A nanobody against a DeoR/GlpR family regulator

How does a binder grip a surface crowded with both kinds of charge? This site, on a DeoR/GlpR family DNA-binding transcription regulator from Bacillaceae, mixes lysines and arginines with aspartates, and burying any of them means replacing the water around it. The structures and binding effects that follow all come from computation, not measurement.

Target sequence: MGNAEQNSECQELQLWNNGKQCEEVLAAFNIDIAFITVNALSYEHGLTDFRVHEVGVIKTILSRTKYKVVVADSSKFETSSYINICSLKDIDLIVTDNSIPSHIAEKYNNHNIRVLFQSEGTR

Starting nanobody: QVQLVESGGGLVQAEGSLRLSCLVSGDVLGFNQVGWYRQAPGKQREFVARIGGNGRIDYADSVRGRFTISKDNSKKTLYLQMGSLQPEDTAVYYCRLGSLFDYWGQGTQVTVSS

Computed backbone of the complex, before any changes:
């Protein structure tokens, strides 16, 4: 929800302005924590997306944020899109759902990429 | 627009120590991962160490225990304290600001003599 609010604000700014003007406004902020969503993530290719304007805004937010959280459902892991955002090493925490395959979560944690999900659920 | 300037390289004997500095033009160290990479003659550039905006540190296995990365946000400076240096550490050392943007310094030469 915080990231959804962040994305919604930037989309509304795009309706007034282009994505570059949204980036300029965001670059003036110091952000303690941000939650962002992306189209795809993988160990090899990092965070990727196909939406050109969103990539610029996301990169600007991340560059001004102390603690960076990516929220992605399990289906987005080990997939890629054609526009690079950043390495997973630039991310502080990835939050996902209970459906993430255990071998993927273990791979990420073994390489010091923190992944959080509910491990106590019925599934 | 962001500039990275390395200093502190030089010639040092094996088992010696050296401290590298990287001055960063801009208020970016508190938010962004910064790190050190190195490139030995005839080899690809390789990761050495990085420190995140939140202070999380990561080292290459080849330097863990010998090198210490640190930063001083108020001085806009990233440091690499290199100890127990070996001839294999000879390289040009580069400062880098995250993978969000492609900002690199010009590099500083470190030469370790046996």
């Amino acid at each position: 929800m915080g990231n959804a609010e962040q994305n919604s604000e930037c989309q509304e700014l795009q309706l007034w302005n282009n994505g570059k003007q949204c980036e300029e406004v965001l670059a003036a902020f110091n952000i303690d924590i941000a939650f962002i969503t992306v189209n795809a993530l993988s160990y090899e290719h990092g965070l990727t997306d196909f939406r050109v304007h969103e990539v610029g805004v996301i990169k600007t937010i991340l560059s001004r944020t102390k603690y960076k959280v990516v929220v992605a459902d399990s289906s987005k892991f080990e997939t890629s899109s054609y526009i690079n955002i950043c390495s997973l090493k630039d991310i502080d925490l990835i939050v996902t759902d209970n459906s993430i395959p255990s071998h993927i979560a273990e791979k990420y944690n073994n390489h010091n990429i923190r992944v959080l999900f509910q491990s106590e659920g019925t599934r | 627009q962001v500039q990275l300037v390395e200093s502190g390289g030089g010639l040092v004997q094996a088992e010696g120590s050296l401290r590298l500095s990287c001055l960063v033009s801009g208020d970016v160290l508190g938010f962004n991962q910064v790190g050190w990479y190195r490139q030995a003659p005839g080899k690809q550039r390789e990761f050495v160490a990085r420190i995140g905006g939140n202070g999380r540190i990561d080292y290459a296995d080849s330097v863990r225990g010998r090198f210490t990365i640190s930063k001083d946000n108020s001085k806009k400076t990233l440091y690499l304290q290199m100890g127990s240096l070996q001839p294999e550490d000879t390289a040009v050392y580069y400062c880098r600001l995250g993978s969000l943007f492609d900002y690199w310094g010009q590099g500083t030469q470190v030469t370790v003599s046996s």

Numbering runs sequentially along each chain, not by an antibody scheme. Each mutant is built on the best design so far, the incumbent, and every change is in the binder.

So if I introduce N32S/R56A, does binding go down? Prediction: yes, steeply. In CDR1, Asn32 packs against target Ser63 and hydrogen-bonds to its backbone, while Arg56 in CDR2 only grazes the region around target Asp92. Shorter side chains may not reach, but the mutant has no reliable pose to show which loss matters.

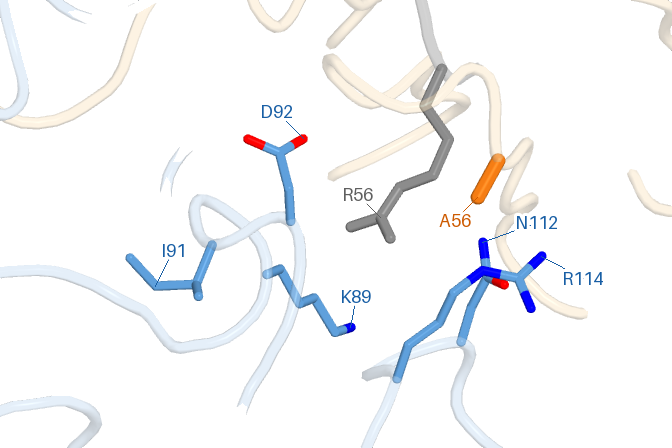
R56A beside target Lys89, Asp92 and Asn112, with the old side chain gray, the new one orange and target residues blue. The close-ups each come from a single predicted structure, whose polar contacts are dashed; some don't hold up in repeat predictions, and the text doesn't count them.

True or false: relative to the incumbent, F31N/N54D favors binding. Prediction: false; it strongly disfavors it. Phe31 in CDR1 lies against target Asn30, Arg64, Thr65 and Lys66, and Asn54 in CDR2 hydrogen-bonds to target Asp92. The mutant's placement is uncertain, but losing a ring and setting acid beside acid could both hurt.

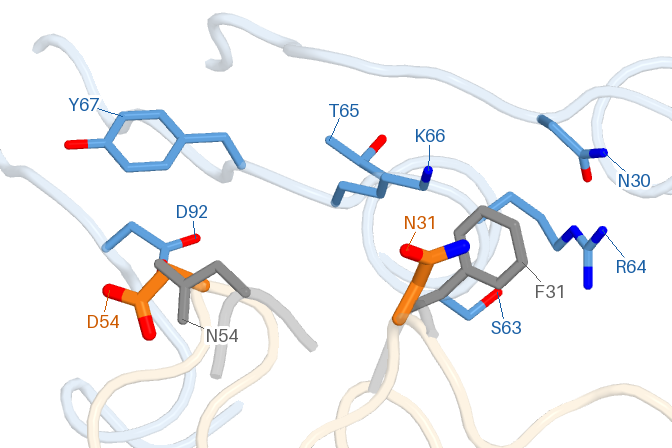
F31N/N54D laid onto the earlier pose, near target Arg64, Lys66 and Asp92.

How would you describe the impact of N54Y/L100P? Prediction: negative, most likely. Leu100 in CDR3 packs against target Lys59, Leu62, Ser63 and Cys86, and its backbone hydrogen-bonds to Lys59. Proline constrains the backbone, and tyrosine may crowd the binder's Asn54 site, though no dependable structure confirms either.

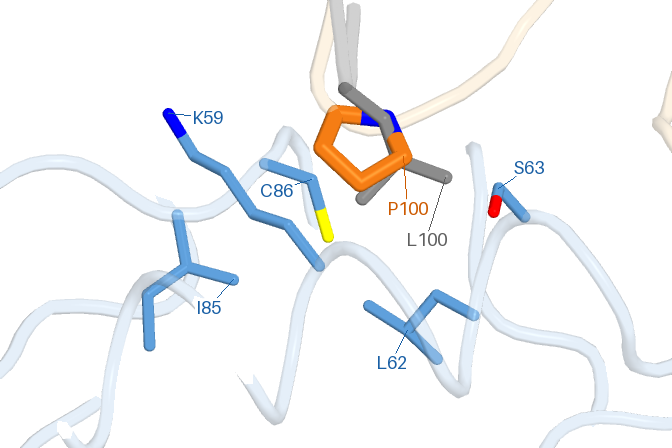
L100P near target Lys59, Leu62, Ser63 and Cys86.

If I introduce G30W/S99D, does binding fall? Prediction: yes, sharply. Gly30 in CDR1 just brushes target Lys66, while Ser99 in CDR3 hydrogen-bonds to target Asp90 and the Ser87 backbone. With no trustworthy pose, we can only suspect tryptophan's bulk or repulsion between aspartates.

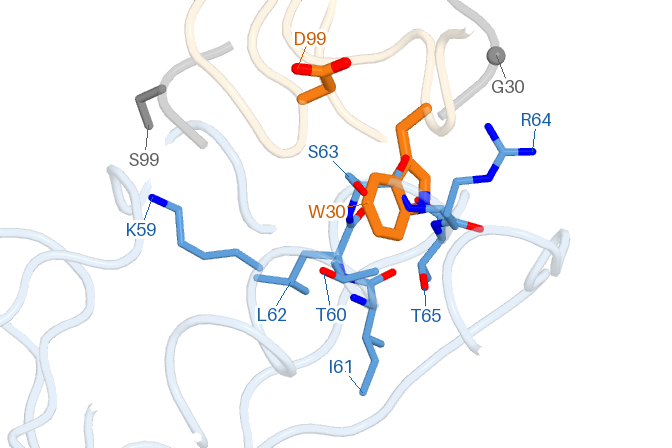
G30W/S99D laid onto the earlier pose, near target Lys59, Ser63 and Arg64.

True or false: D27A/L100N helps binding. Prediction: false; it does considerable harm. Asp27 in CDR1 has a backbone hydrogen bond to target Arg64, and alanine removes its charge. Asparagine puts a polar amide where the binder's Leu100 offers hydrocarbon packing. Either might matter, and the complex cannot be modelled with confidence.

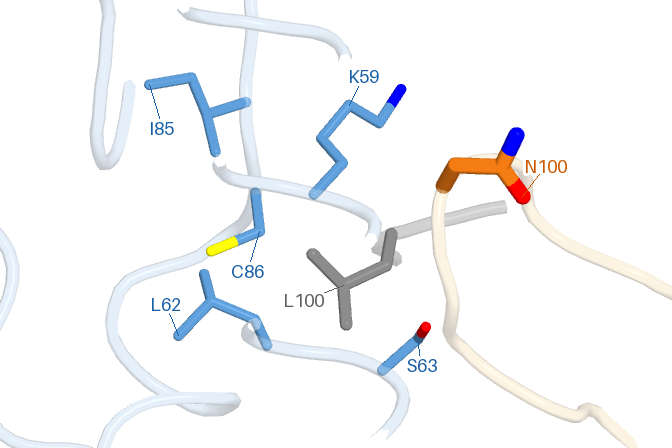
L100N laid onto the earlier pose, near target Lys59, Leu62 and Cys86.

What is the impact of N54S/L100Y? Prediction: positive, most likely. Ser54 keeps the hydrogen bond to target Asp92 and adds packing on Tyr67. Tyr100 keeps leucine's packing partners and extends to target Asp90, though the backbone bond to Lys59 goes. Binder Asp58 also gains a hydrogen bond to target Asn112. The changes share the credit, and this mutant becomes the incumbent.

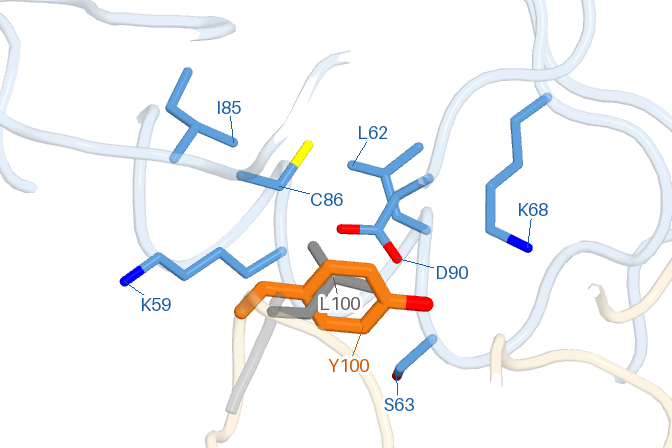
L100Y among target Lys59, Leu62, Ser63, Cys86 and Asp90.

So if I introduce Q33N/G52L, does binding go down? Prediction: yes, it drops. Gln33 in CDR1 hardly meets the target here, and Gly52 in CDR2 has no lasting contact. Asn33 hydrogen-bonds to target Lys68 and Asp90, and Leu52 packs on Asp90. However, binder Asp27 loses its bond to target Arg64 and binder Phe31 leaves Thr65, which may offset those gains.

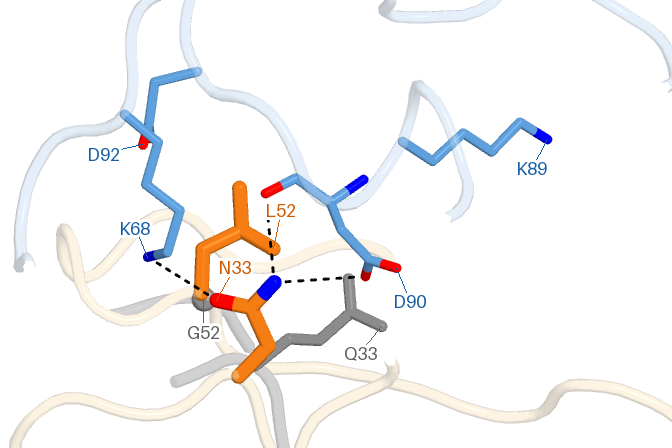
Q33N/G52L beside target Lys68, Asp90 and Asp92.

True or false: V28T/F31Y/G52L favors binding. Prediction: false; binding is much weaker. Neither Val28 in CDR1 nor Gly52 holds a steady target contact, and tyrosine merely adds a hydroxyl to the Phe31 ring. No credible pose emerges, and the old contacts do not explain the loss.

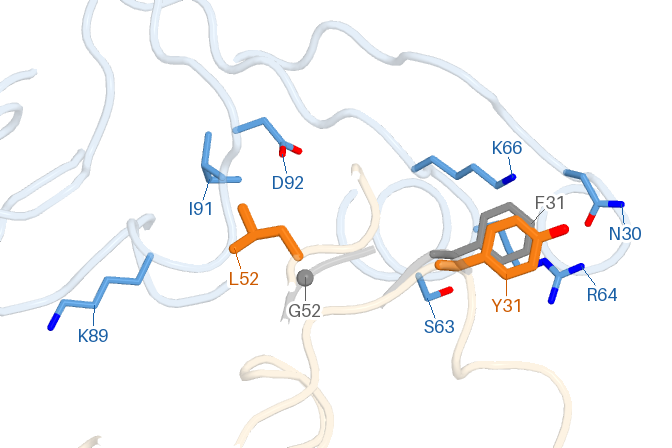
F31Y/G52L near target Asn30, Arg64, Lys66 and Asp92.

How would you describe the impact of S54N/F101D? Prediction: very negative, most likely. Asparagine, tolerated at the start, replaces the serine against target Tyr67 and Asp92. Phe101 in CDR3 packs on target Lys59 and Ser63, so losing its ring is a plausible cost, although the mutant's pose is unresolved.

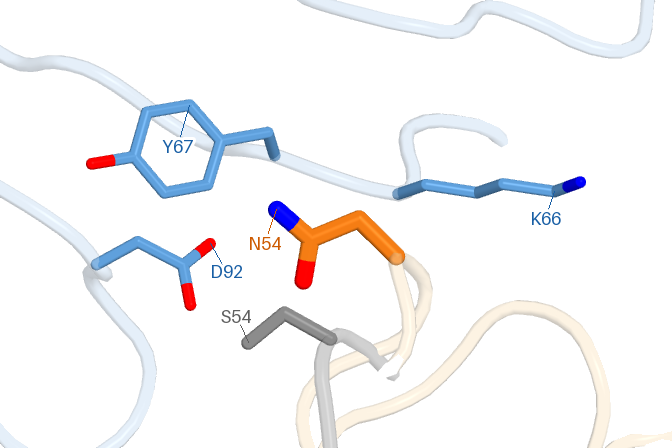
S54N beside target Lys66, Tyr67 and Asp92.

If I introduce F31Y/G98A, does binding weaken? Prediction: no, it strengthens. Tyr31 keeps phenylalanine's packing and backbone bond to target Lys68, and adds a hydrogen bond to Asn30. Ala98 in CDR3, like glycine, only skims target Asp90. Binder Tyr100 trades target Leu62 for Gly56 and hydrogen-bonds to Glu23 and Lys59, while binder Ser99 loses hydrogen bonds. Perhaps CDR3 settles better, though neither change is tested alone. This is the new incumbent.

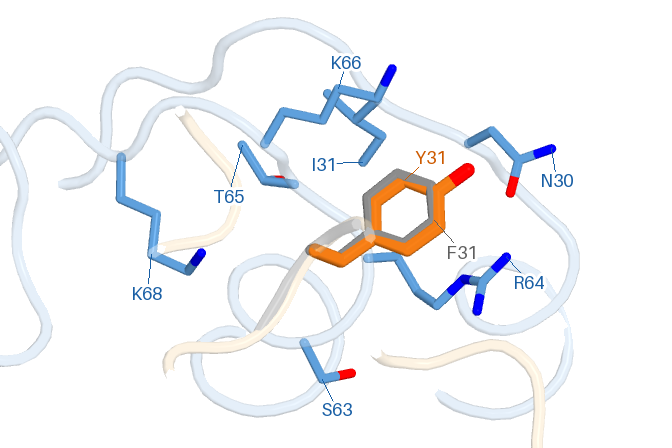
F31Y among target Asn30, Arg64, Thr65, Lys66 and Lys68.

True or false: V28T/Q33N/G52L favors binding. Prediction: true. Thr28, like valine, makes no steady contact. Gln33 bonds to the target's Lys89 backbone, whereas the shorter Asn33 bonds to Lys68 and to Asp90's side chain and backbone. Leu52 adds packing on target Asp90 and Asp92. CDR1 loses hydrogen bonds to target Asn30, Ser63 and Arg64, yet the mutant takes over as incumbent. Since Q33N/G52L lost earlier, its value seems to depend on the accompanying residues.

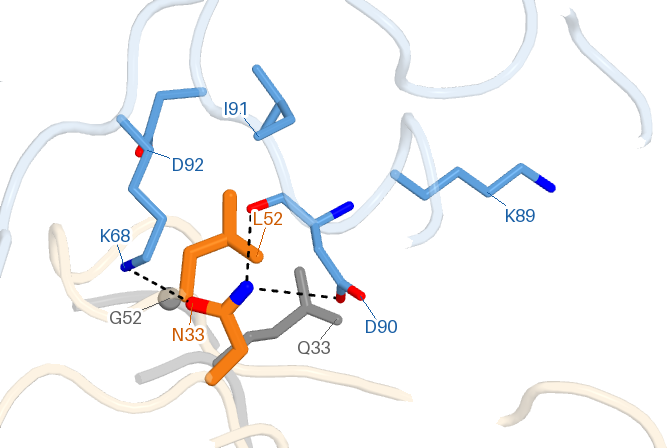
Q33N/G52L near target Lys68, Lys89, Asp90 and Asp92.

What is the impact of Y31K/Y100N? Prediction: strongly negative, most likely. Of Tyr31's partners, Lys31 keeps only target Arg64, a like charge. Tyr100 now spans target Gly56, Lys59 and Thr60, whereas Asn100 packs on Lys59 alone. Repulsion and lost packing probably outweigh binder Arg50's new hydrogen bonds to the target backbone.

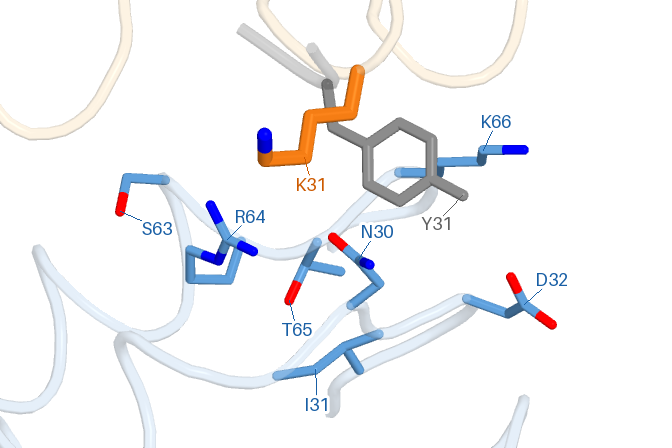
Y31K near target Arg64, Thr65 and Lys66.

So if I introduce N33H/S54V, does binding go down? Prediction: yes, by a lot. Histidine may not fit Asn33's place between target Lys68 and Asp90. Ser54 hydrogen-bonds to target Asp92 and pairs backbone to backbone with Lys66, and valine has no hydroxyl to offer. These remain inferences, because the mutant finds no convincing pose.

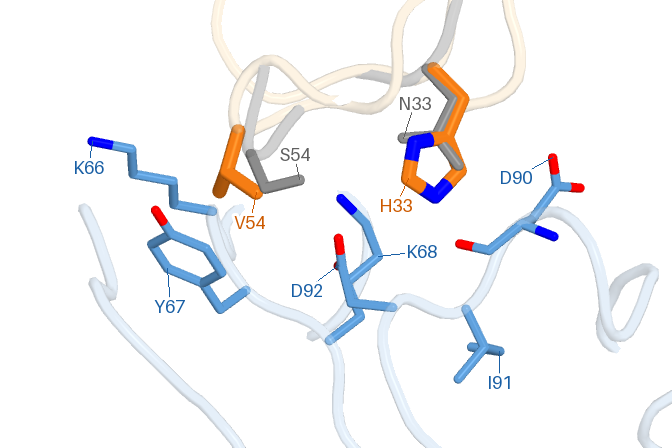
N33H/S54V laid onto the earlier pose, near target Lys66, Lys68, Asp90 and Asp92.

True or false: Y31N/Y59T/Y100L improves binding. Prediction: false; it greatly weakens it. Asn31 keeps tyrosine's partners and even bonds to the target's Arg64 backbone, while Thr59 in CDR2 loses only a faint touch on target Asn112. Leu100 retains just packing on target Lys59, and binder Arg56 approaches target Arg114. Reduced packing and like charges could both contribute.

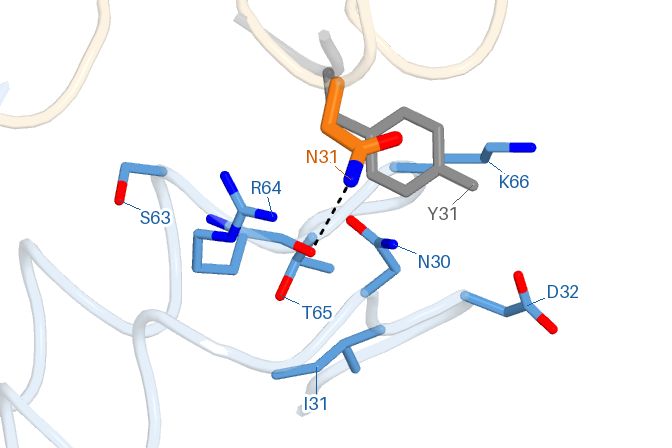
Y31N near target Asn30, Arg64, Thr65 and Lys66.

How would you describe the impact of L52R/Y100L? Prediction: severely negative, most likely. Arg52 swaps leucine's packing for a salt bridge to target Asp92 and bonds to the Lys89 and Ile91 backbone. But binder Asn33 loses bonds to target Lys68 and Asp90, and Leu100 again leaves target Gly56 and Thr60. The salt bridge apparently cannot compensate.

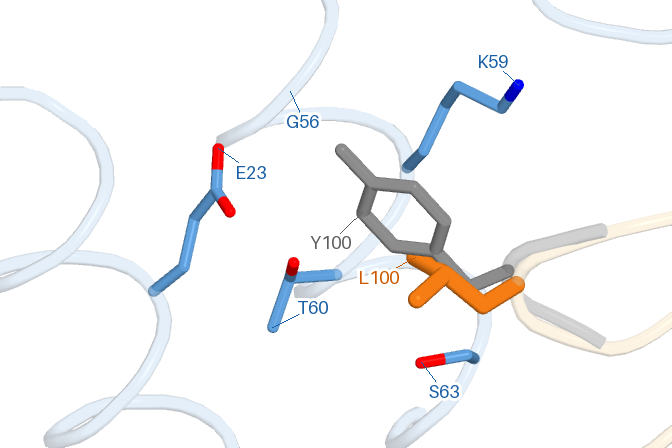
Y100L near target Gly56, Lys59 and Thr60.

If I introduce Y31N/S54D, does binding fall? Prediction: yes, drastically. The ring against target Arg64, Thr65 and Lys66 disappears, and a carboxylate replaces the hydroxyl serving target Asp92. Both are plausible costs, though the mutant cannot be placed reliably.

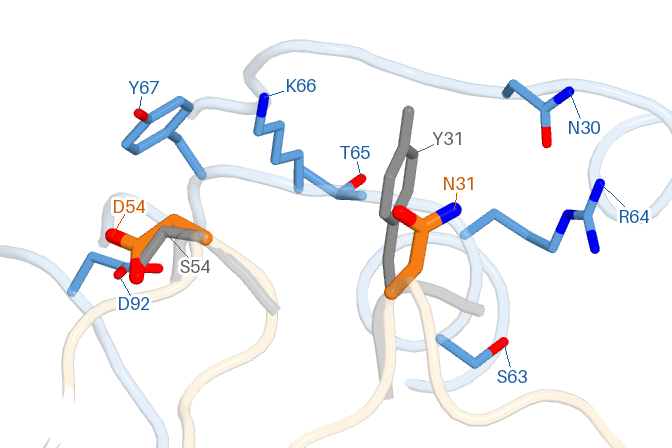
Y31N/S54D laid onto the earlier pose, near target Arg64, Lys66 and Asp92.

True or false: Y31Q/S54N favors binding. Prediction: false; it heavily disfavors it. Glutamine lacks tyrosine's broad face, and asparagine may suit the space by target Tyr67 less well than serine. No firm pose results, but with no charge added, shape is a reasonable suspect.

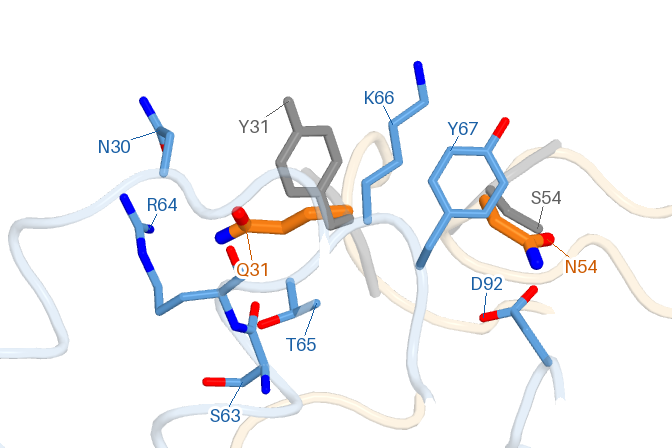
Y31Q/S54N laid onto the earlier pose, near target Arg64, Tyr67 and Asp92.

What is the impact of L52G/R56S? Prediction: very negative, most likely. Glycine gives up Leu52's packing on target Asp90 and Asp92. Arg56 now hydrogen-bonds to the target's backbone at Asp92 and Asn112, whereas serine scarcely reaches Asp92. Binder Asn33 also loses target Lys68, suggesting that these contacts support one another.

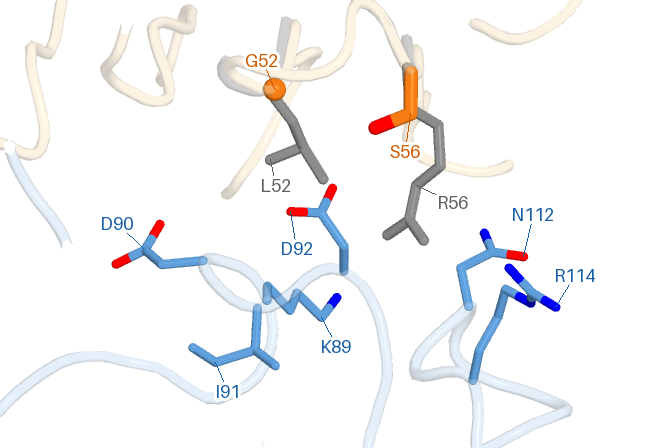
L52G/R56S near target Asp90, Asp92 and Asn112.

The best design overall therefore carries V28T/F31Y/Q33N/G52L/N54S/G98A/Y100 in place of Leu100, that last change being L100Y. It is predicted to bind far better than the start, with moderate confidence in its modelled interface.

Final nanobody: QVQLVESGGGLVQAEGSLRLSCLVSGDTLGYNNVGWYRQAPGKQREFVARILGSGRIDYADSVRGRFTISKDNSKKTLYLQMGSLQPEDTAVYYCRLASYFDYWGQGTQVTVSS

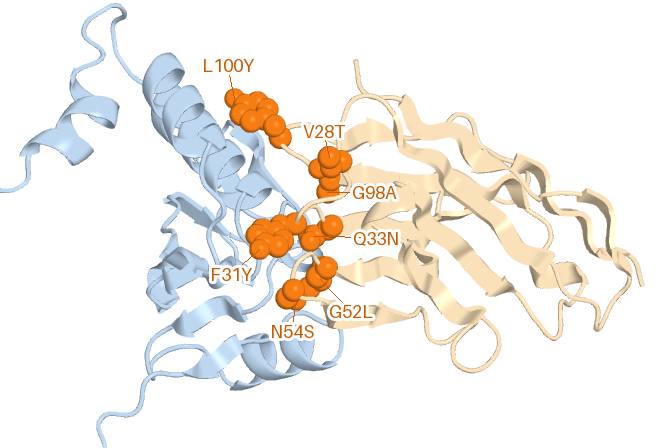
The final complex, with the target pale blue, the binder pale orange and side chains that differ from the start as orange spheres.

So what does this target want? The predictions favor aromatic rings at binder position 31, against target Arg64, Thr65 and Lys66, and at 100, against Gly56, Lys59 and Thr60. Around the target's aspartates, they favor a compact amide at 33 linking Lys68 and Asp90, leucine at 52 for packing, and a small hydroxyl at 54 for Asp92. Binder Arg56 supplies hydrogen bonds to the target backbone, and binder Arg96 forms a salt bridge with Asp90.

They disfavor designs that lose those rings, shorten Arg56, put acid at 54 or 99 near the target's aspartates, or put lysine at 31 beside Arg64. Because the changes always come in groups, these are preferences for combinations, and each needs checking in the company of the others.